Mutational analysis of a minibinder against a GNAT family acetyltransferase

The starting design is a helical minibinder of 94 residues, modelled with its first two helices against a GNAT family acetyltransferase from Halobacteriales.

Target sequence: MDDFVIRRFEASDTDAVWRVHDRALRASAMDYDPAYDRYLRHVEREFFETGGRFTVVEAADRGTVATTRDHAAEPAIVAIGGFQPLAYVREESDPPSWLPAAVDETCRIRSVAVAPDLQGEGIGTELLDRLATWAAERGFGYAVLKTDTSMAQACRFYERRGYESVAEREGERWYGKRLD

Starting design: LEEIAKAAYKEFRALHREIRESPRLTSEQKREVLKSLFLMINAFEDVIELLQAIEREGVTEESIERLKELIEKYFEKKREFFELYERLMAEGAQ

The two are predicted to dock like this:
């Protein structure tokens, strides 16, 4: 059953978002530098103020997630992710040559992470699918995301969800998917 | 509630397409207008999420006051979007 709630990020979630991101990357074999992910300390500015949206997944059932304090005080955040309009996160005005869609109809999905001890329970699938649905409801026709090719599990995860490789450069791969 | 959201999303998608396909707006103007559209949609979604929470958990004085605040923000963002869009479309018609 679904013991988790997918909801909008709130400013009070900032530390929890960072913790999920950090734990997920440290559990991977990837060469992780936290300085490159500083934007996750400024989610409102980076996502909502640019026209995107950022979400968190919290544990709704007290028996599902151990907490260090009174269970009535703070829910545990176990997964994160968001999207941005692609046109506002690029430095260049020209469309990327590899993009099979108009820039203005494209969103970028970013920062999808699931707490390592909860991976494999379908949380990431539900979150990714919900982000794609939200983007489609706003009128985006295409979604892209970027991942390190050394993260084989992530690559397989996106491919299983219908994302196709559309570019690869210097150990990084872009995936894309037409939204319905 | 679901019917209201569905109708609103239909309008949002239509606006998105109209702006993307506009022959009168520059690429920079399209980005500016689309950003304003998405900010309006974010405000709309905040109202919808609160209404859904109220349906599940019941009404309180706190939730009513918060709902008023979110509705006011939605109308502010809606006004900003349509003022910008109408202005830029008028400039492109000249």
């Amino acid at each position: 059953m679904d013991d988790f709630v997918i909801r909008r990020f709130e400013a009070s979630d900032t530390d929890a978002v960072w913790r999920v991101h950090d734990r997920a990357l440290r559990a991977s074999a990837m060469d992780y530098d936290p300085a490159y992910d500083r934007y996750l300390r400024h989610v409102e500015r980076e996502f909502f103020e640019t026209g995107g949206r950022f979400t968190v997944v919290e544990a709704a059932d007290r028996g599902t997630v151990a907490t260090t304090r009174d269970h009535a005080a703070e829910p545990a955040i176990v997964a994160i992710g968001g999207f941005q309009p692609l046109a506002y996160v690029r430095e260049e005005s020209d469309p990327p040559s590899w993009l099979p869609a108009a820039v203005d109809e494209t969103c970028r999905i970013r920062s999808v992470a699931v707490a390592p001890d909860l991976q494999g329970e379908g949380i990431g699938t539900e979150l990714l699918d919900r982000l794609a649905t939200w983007a489609a409801e706003r009128g985006f026709g295409y979604a892209v995301l970027k991942t390190d090719t050394s993260m084989a599990q992530a690559c397989r995860f996106y491919e299983r969800r219908g994302y196709e490789s559309v570019a690869e450069r210097e150990g990084e791969r872009w995936y894309g998917k037409r939204l319905d | 509630l679901e019917e209201i959201a569905k109708a609103a999303y239909k309008e949002f998608r239509a606006l998105h397409r109209e702006i993307r396909e506009s022959p009168r707006l520059t690429s920079e103007q399209k980005r500016e207008v689309l950003k304003s559209l998405f900010l309006m949609i974010n405000a709309f979604e905040d109202v919808i999420e609160l209404l859904q929470a109220i349906e599940r958990e019941g009404v309180t004085e706190e939730s009513i006051e918060r709902l008023k605040e979110l509705i006011e923000k939605y109308f502010e963002k809606k006004r900003e979007f349509f003022e910008l869009y109408e202005r830029l479309m008028a400039e492109g018609a000249q």

Binder helix 1 lies along target residues Glu137 to Phe140 and the loop carrying Asp104 and Glu105. Helix 2 runs from the target's Tyr88, past its Gly51–Gly52 loop, to a basic patch formed by Arg8, Arg53 and Arg138. All structures and outcomes here are computed predictions, not experimental measurements. Each trial mutates the parent, meaning the best binder design so far, and is compared with it.

Trial 1. H16D/N42H alters both helices. Binder His16 hydrogen-bonds to the target backbone at Asp104, Arg138 and Gly139, while Asn42 bonds to Arg138 and the Gly52 backbone. The predicted result is a large loss of binding. The variant cannot be placed reliably on the target. Disruption of these hydrogen bonds is a likely cause, although the effects of the two mutations cannot be separated.

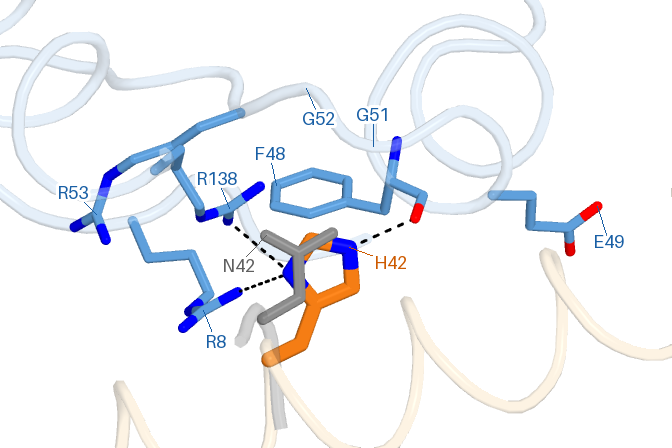
N42H near target Gly52, Arg53 and Arg138, with the old side chain in gray, the new one in orange and target residues in blue. Here and below, any dashes link polar atoms that lie close in one sampled model; only those that persist from model to model count as bonds in the text.

Trial 2. I41W enlarges a helix 2 residue that rests against target Arg138. The computed consequence for complex formation is a loss. Trp41 still meets Arg138 and binder Asn42 gains contact with target Phe48, but helix 1 loses interactions with Asp104, Glu137 and Gly139. The bulky indole may shift the binder enough to loosen that helix.

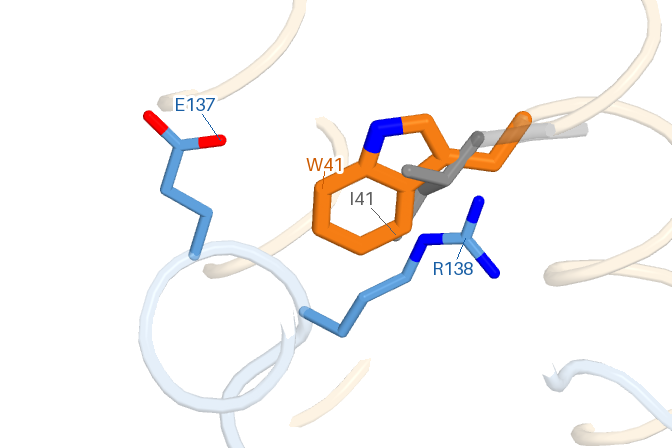
I41W beside target Glu137 and Arg138.

Trial 3. R31Q removes a charge from helix 2, where Arg31 lies against target Tyr88 and makes a backbone hydrogen bond to it. Of parent and variant, neither is predicted to be clearly the better binder, so the parent stays. Gln31 keeps both interactions and also touches target Ala87, suggesting that the charge is dispensable.

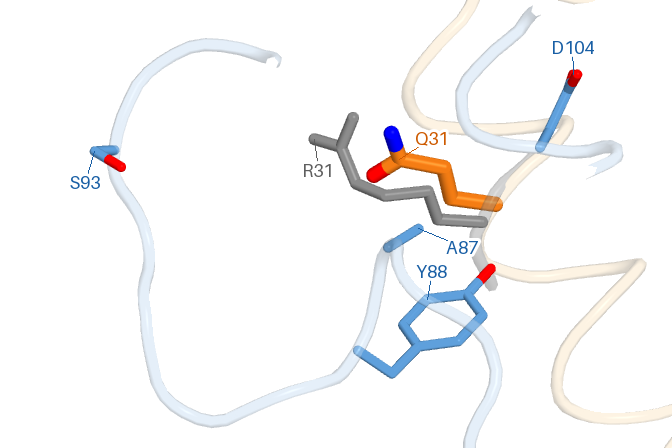
R31Q with target Ala87, Tyr88 and Asp104.

Trial 4. R66K exchanges basic residues on helix 3, where Arg66 makes no lasting contact with the target. Predicted affinity roughly matches that of the parent, which is retained. Lys66 does not engage the target either, which probably explains the tolerance.

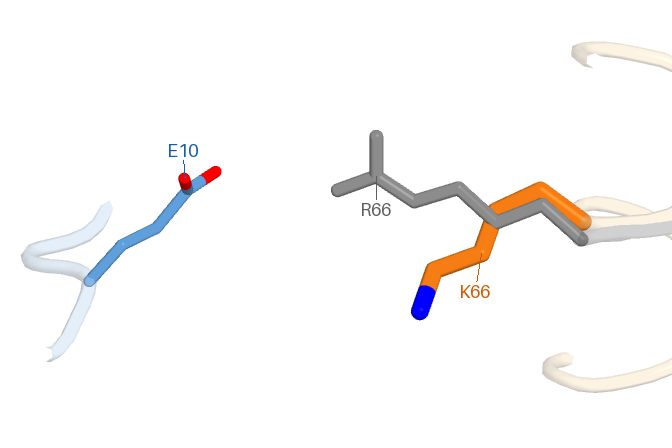
R66K shown with target Glu10.

Trial 5. K35S shortens a helix 2 residue that contacts target Thr50 and Tyr88 and has a backbone hydrogen bond to the latter. The mutation yields a binder modelled as about equivalent to the parent, and is not kept. Ser35 has no persistent partner, and binder Arg31 also lets go of Tyr88. These contacts appear to bring little net benefit in this parent.

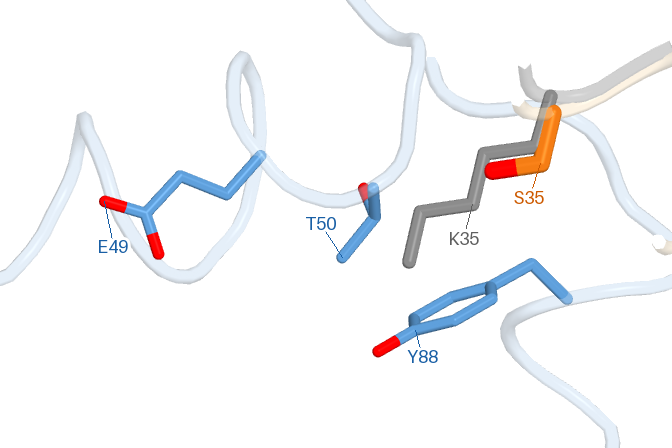
K35S near target Glu49, Thr50 and Tyr88.

Trial 6. F38I replaces the helix 2 ring that sits among target Gly51, Pro85 and Phe140. Predicted binding is much worse. No dependable model of the complex emerges. A shorter, β-branched side chain probably cannot reproduce the broad, flat surface that a ring offers to these residues.

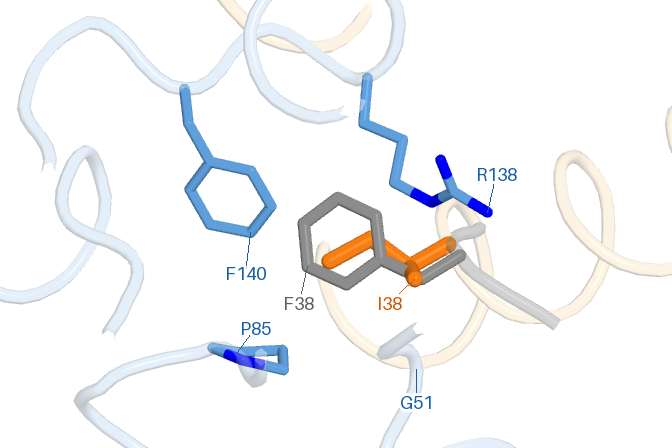
F38I among target Gly51, Pro85, Arg138 and Phe140.

Trial 7. H16Y changes only the helix 1 histidine, which lies against target Gly139 and Phe140 and bonds to the backbone of Asp104, Arg138 and Gly139. Were the binder to take on this mutation, a loss of binding would be expected. Tyr16 retains only the Asp104 bond, and binder Arg13, Arg20 and Asn42 also lose interactions. The longer phenol seems to fit poorly where the compact imidazole approaches the target backbone.

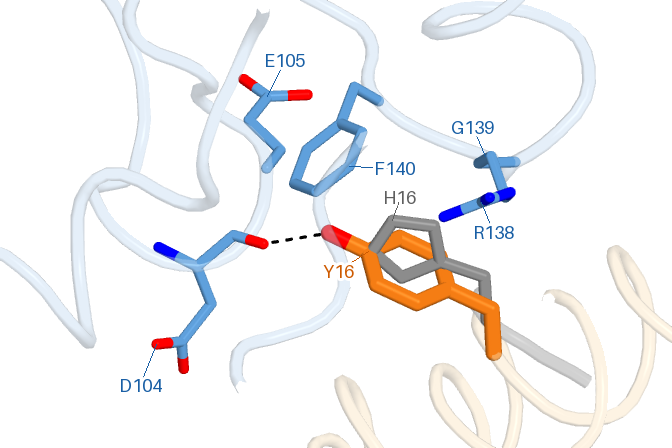
H16Y with target Asp104, Arg138, Gly139 and Phe140.

Trial 8. R13E/E45R reverses a charge on each interface helix. Binder Arg13 contacts target Glu137 and Gly139, and binder Glu45 forms salt bridges with Arg53 and Arg138. The modelled effect on complex formation is a large loss. The variant's position on the target is uncertain. Each new residue would face its own charge in the parent's arrangement, so repulsion at either site could be responsible.

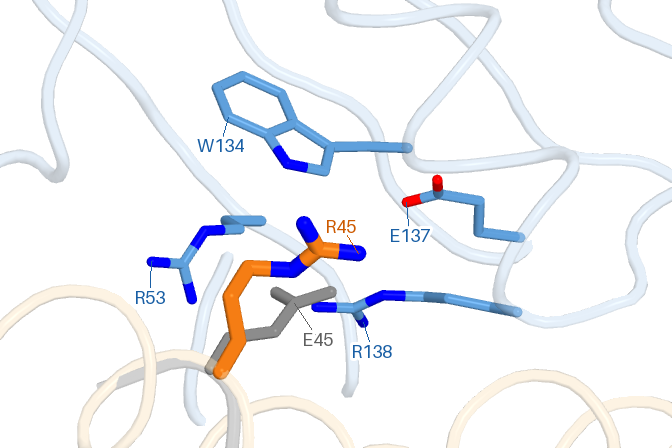
E45R, with the variant laid onto the parent's pose, near target Arg53, Trp134 and Arg138.

Trial 9. K30H alters a helix 2 residue that only grazes target Tyr88 and Asp104. The prediction favors neither design, and the parent stands. His30 gains a hydrogen bond to Asp104, while binder Arg20 loses its bond to the target's Gly139 backbone. The changes may offset each other.

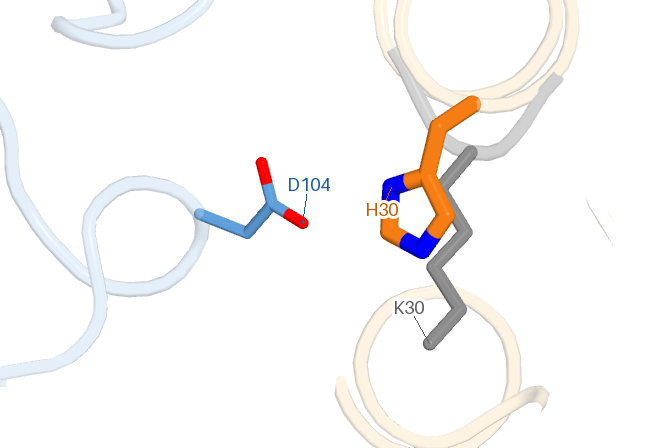
K30H beside target Asp104.

Trial 10. H16G/F38Q removes both the histidine that bonds to the target backbone and the ring seated against target Gly51, Pro85 and Phe140. Computed affinity decreases relative to the parent. The binder adopts a different pose, with Gln38 against target Phe48 and no stable contact from Gly16. The original pair probably helps set the orientation, though this trial does not separate their roles.

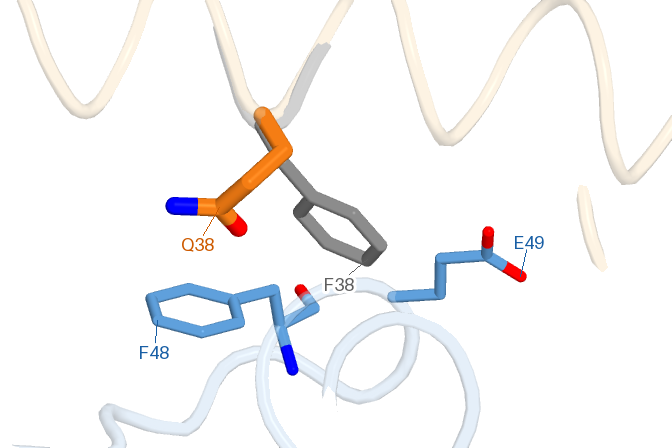
F38Q, with the parent laid onto the variant's pose, near target Phe48 and Glu49.

Trial 11. E32S/N42E changes two helix 2 residues. Glu32 makes a backbone hydrogen bond to target Tyr88, and Asn42 links the target's Gly52 backbone with Arg138. Together the mutations yield a much looser predicted binder. No trustworthy pose is available to explain why. Glutamate lacks the amide donor of asparagine and may suit the Gly52 backbone poorly, but a contribution from E32S cannot be excluded.

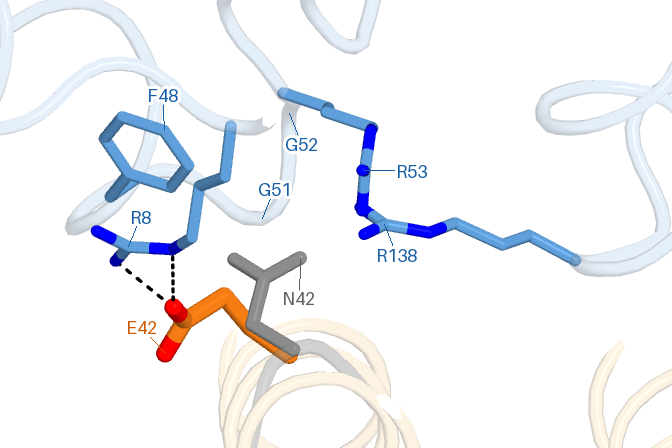
N42E with target Phe48, Gly52, Arg53 and Arg138.

Trial 12. E49R reverses the charge of binder Glu49, a helix 2 residue that pairs with target Arg53. Predicted binding holds about steady, and the parent is kept. Arg49 makes no sustained target contact. The lost salt bridge lies at the edge of the interface, where it may add little and where arginine can presumably turn toward solvent.

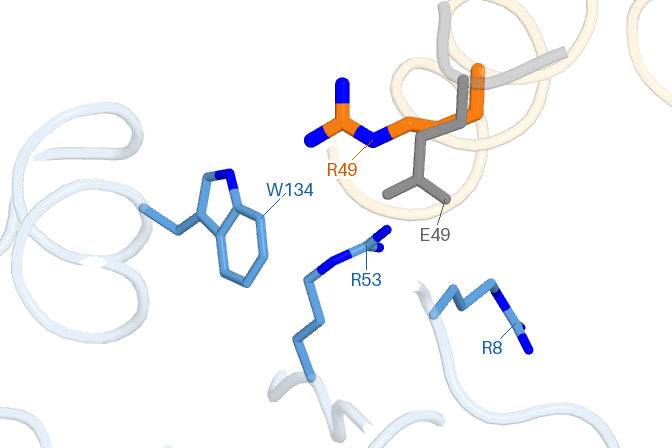
E49R near target Arg8, Arg53 and Trp134.

Trial 13. K35L/F38Y changes the helix 2 lysine lying on target Thr50 and Tyr88 and the ring contacting Gly51, Pro85 and Phe140. The expected result is an improvement in binding, and the variant becomes the parent. Leu35 keeps the packing without the backbone hydrogen bond, and Tyr38 adds target Arg138 to the ring's partners. Binder Arg13 loses contact with Gly139, and His16 loses its bonds to the Arg138 and Gly139 backbone. Better packing by helix 2 may outweigh these losses, but neither mutation can be credited alone.

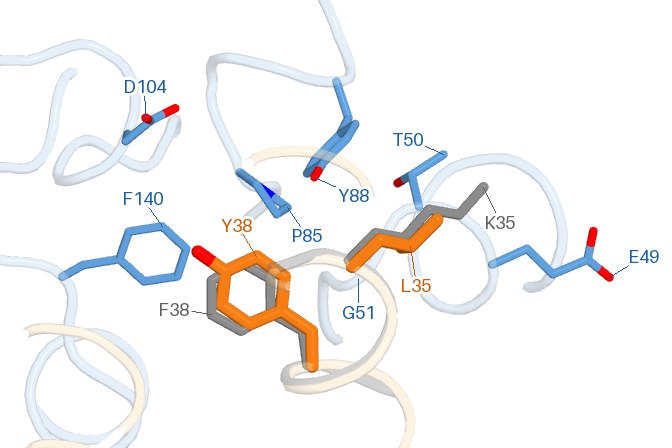
K35L/F38Y among target Thr50, Gly51, Pro85, Tyr88 and Phe140.

Trial 14. L35Y puts a ring in place of the new leucine, which contacts target Thr50 and Tyr88. For complex formation, the predicted consequence is a loss. Tyr35 keeps both partners, bonds to the backbone of target Glu49 and restores the backbone hydrogen bond to Tyr88. These contacts do not explain the result.

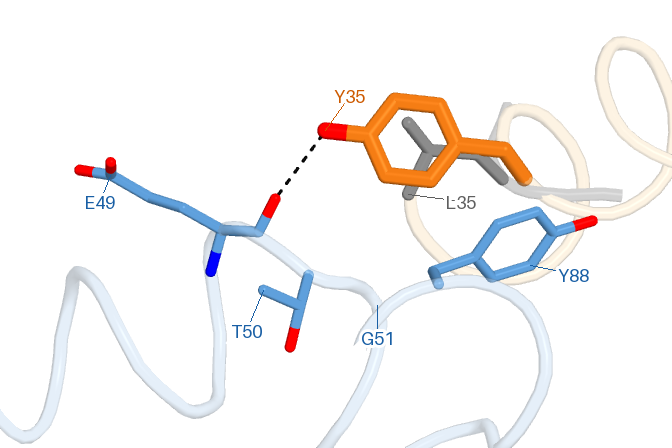
L35Y with target Glu49, Thr50 and Tyr88.

Trial 15. I41E introduces an acid where the helix 2 isoleucine meets target Arg138. Of the two designs, the parent is the better predicted binder. Glu41 nevertheless keeps the contact and forms a salt bridge with Arg138, and binder Arg13 regains target Gly139. Desolvating the carboxylate may cost more than the bridge returns, particularly with binder Glu45 only a helical turn away.

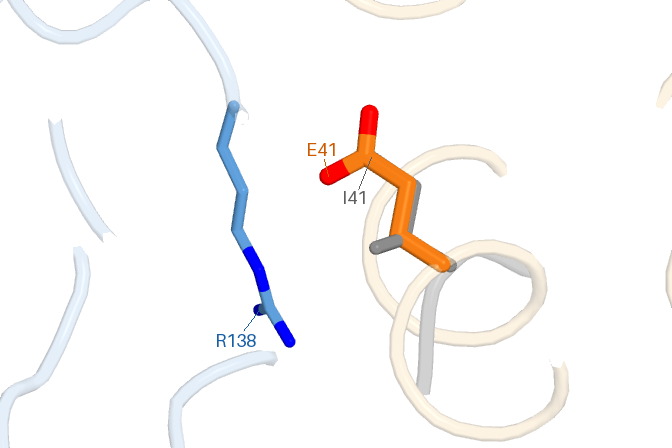
I41E beside target Arg138.

Trial 16. L34D replaces a helix 2 leucine that rests on target Asp104. Modelled affinity falls far below that of the parent. Asp34 brings a negative charge close to Asp104, and binder Arg20 loses contact with target Glu105, although Arg13 regains Gly139. Repulsion, compounded by lost nonpolar packing, is the likely cause.

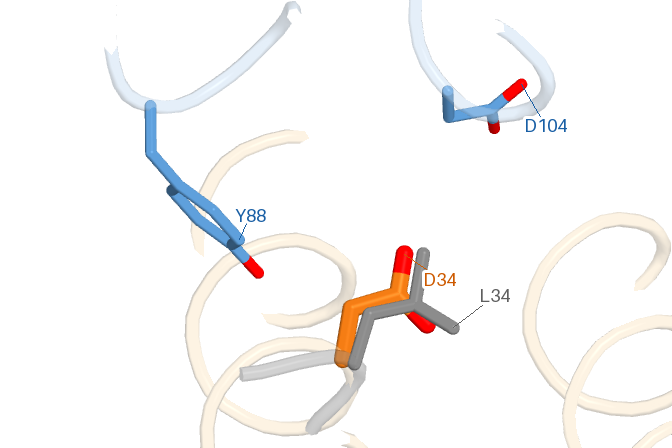
L34D near target Tyr88 and Asp104.

Trial 17. I41V trims one carbon from the side chain lying against target Arg138. This yields a binder predicted to be tighter, and the mutation is carried forward. Val41 still touches Arg138. Elsewhere, binder Glu49 reaches target Arg7, binder Asp46 loses packing against Arg8, and binder Glu45 nears the like-charged Glu137. These mixed changes offer no clear explanation, but together with the tryptophan and glutamate variants the result suggests that a small nonpolar residue seats best here.

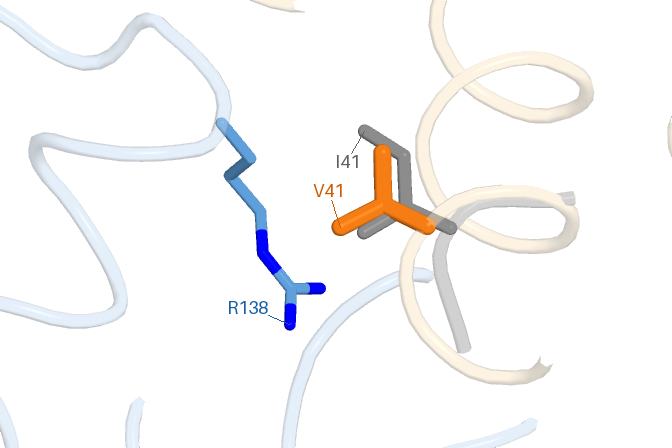
I41V beside target Arg138.

Trial 18. D46E lengthens a helix 2 acid that, in the current parent, forms salt bridges with target Arg8 and Arg53. Computed binding improves, and the mutation is kept. Glu46 both pairs with Arg8 and lies against it, giving up the Arg53 bridge. Binder Asn42 and Glu45 also shed some interactions with Arg53, while Arg31 gains contact with target Ala87. The extra methylene plausibly lets the acid engage Arg8 with better geometry.

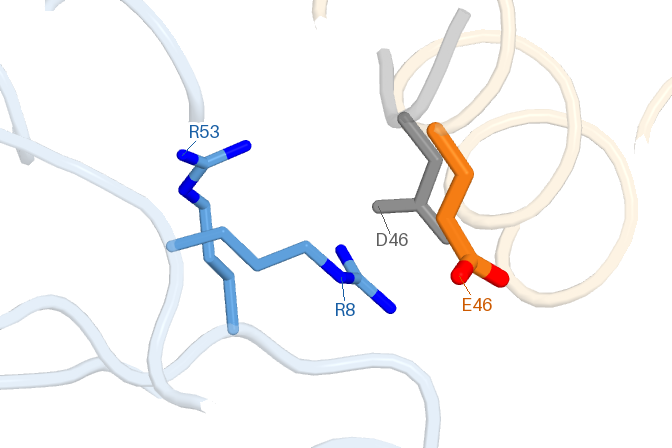
D46E with target Arg8 and Arg53.

The best design overall is the trial 18 variant, which carries K35L/F38Y/I41V/D46E. It is predicted to bind far better than the starting design, and its interface is modelled with confidence.

Final design: LEEIAKAAYKEFRALHREIRESPRLTSEQKREVLLSLYLMVNAFEEVIELLQAIEREGVTEESIERLKELIEKYFEKKREFFELYERLMAEGAQ

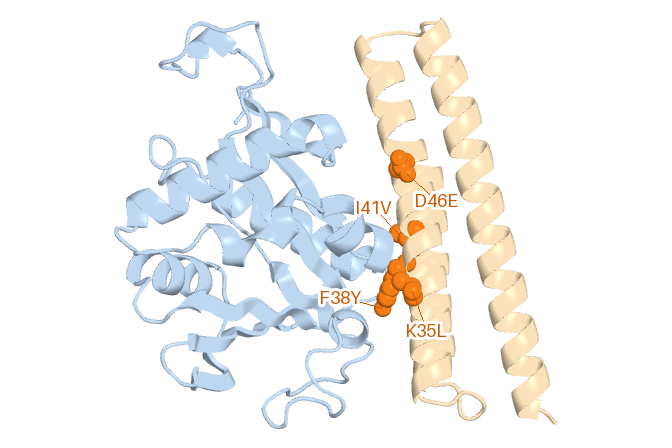
The whole final complex, with the target in pale blue, the binder in pale orange and the K35L/F38Y/I41V/D46E side chains as orange spheres.

The predictions favor an interface carried mainly by binder helix 2. Position 38 calls for an aromatic ring against target Gly51, Pro85 and Phe140, with the best design combining tyrosine there and leucine at 35. Leucine at 34 suits the contact with target Asp104, and a small nonpolar residue at 41 suits Arg138. Acids at 45 and 46 complement the target's basic patch, with glutamate preferred to aspartate at 46. Binder His16 and Asn42 supply compact hydrogen bonding to the target backbone and are best retained, as is Arg13, although Arg13, Asn42 and Glu45 are tested only in double mutants.

The predictions disfavor an acid at binder position 34 or 41, loss of the ring at 38, tryptophan at 41, tyrosine at 16 or 35, and combined charge reversal at 13 and 45. Positions 30, 31, 49 and 66 tolerate the substitutions tried. On this surface, an added hydrogen bond or salt bridge does not by itself improve predicted binding, and the size and charge of the side chain appear to matter more.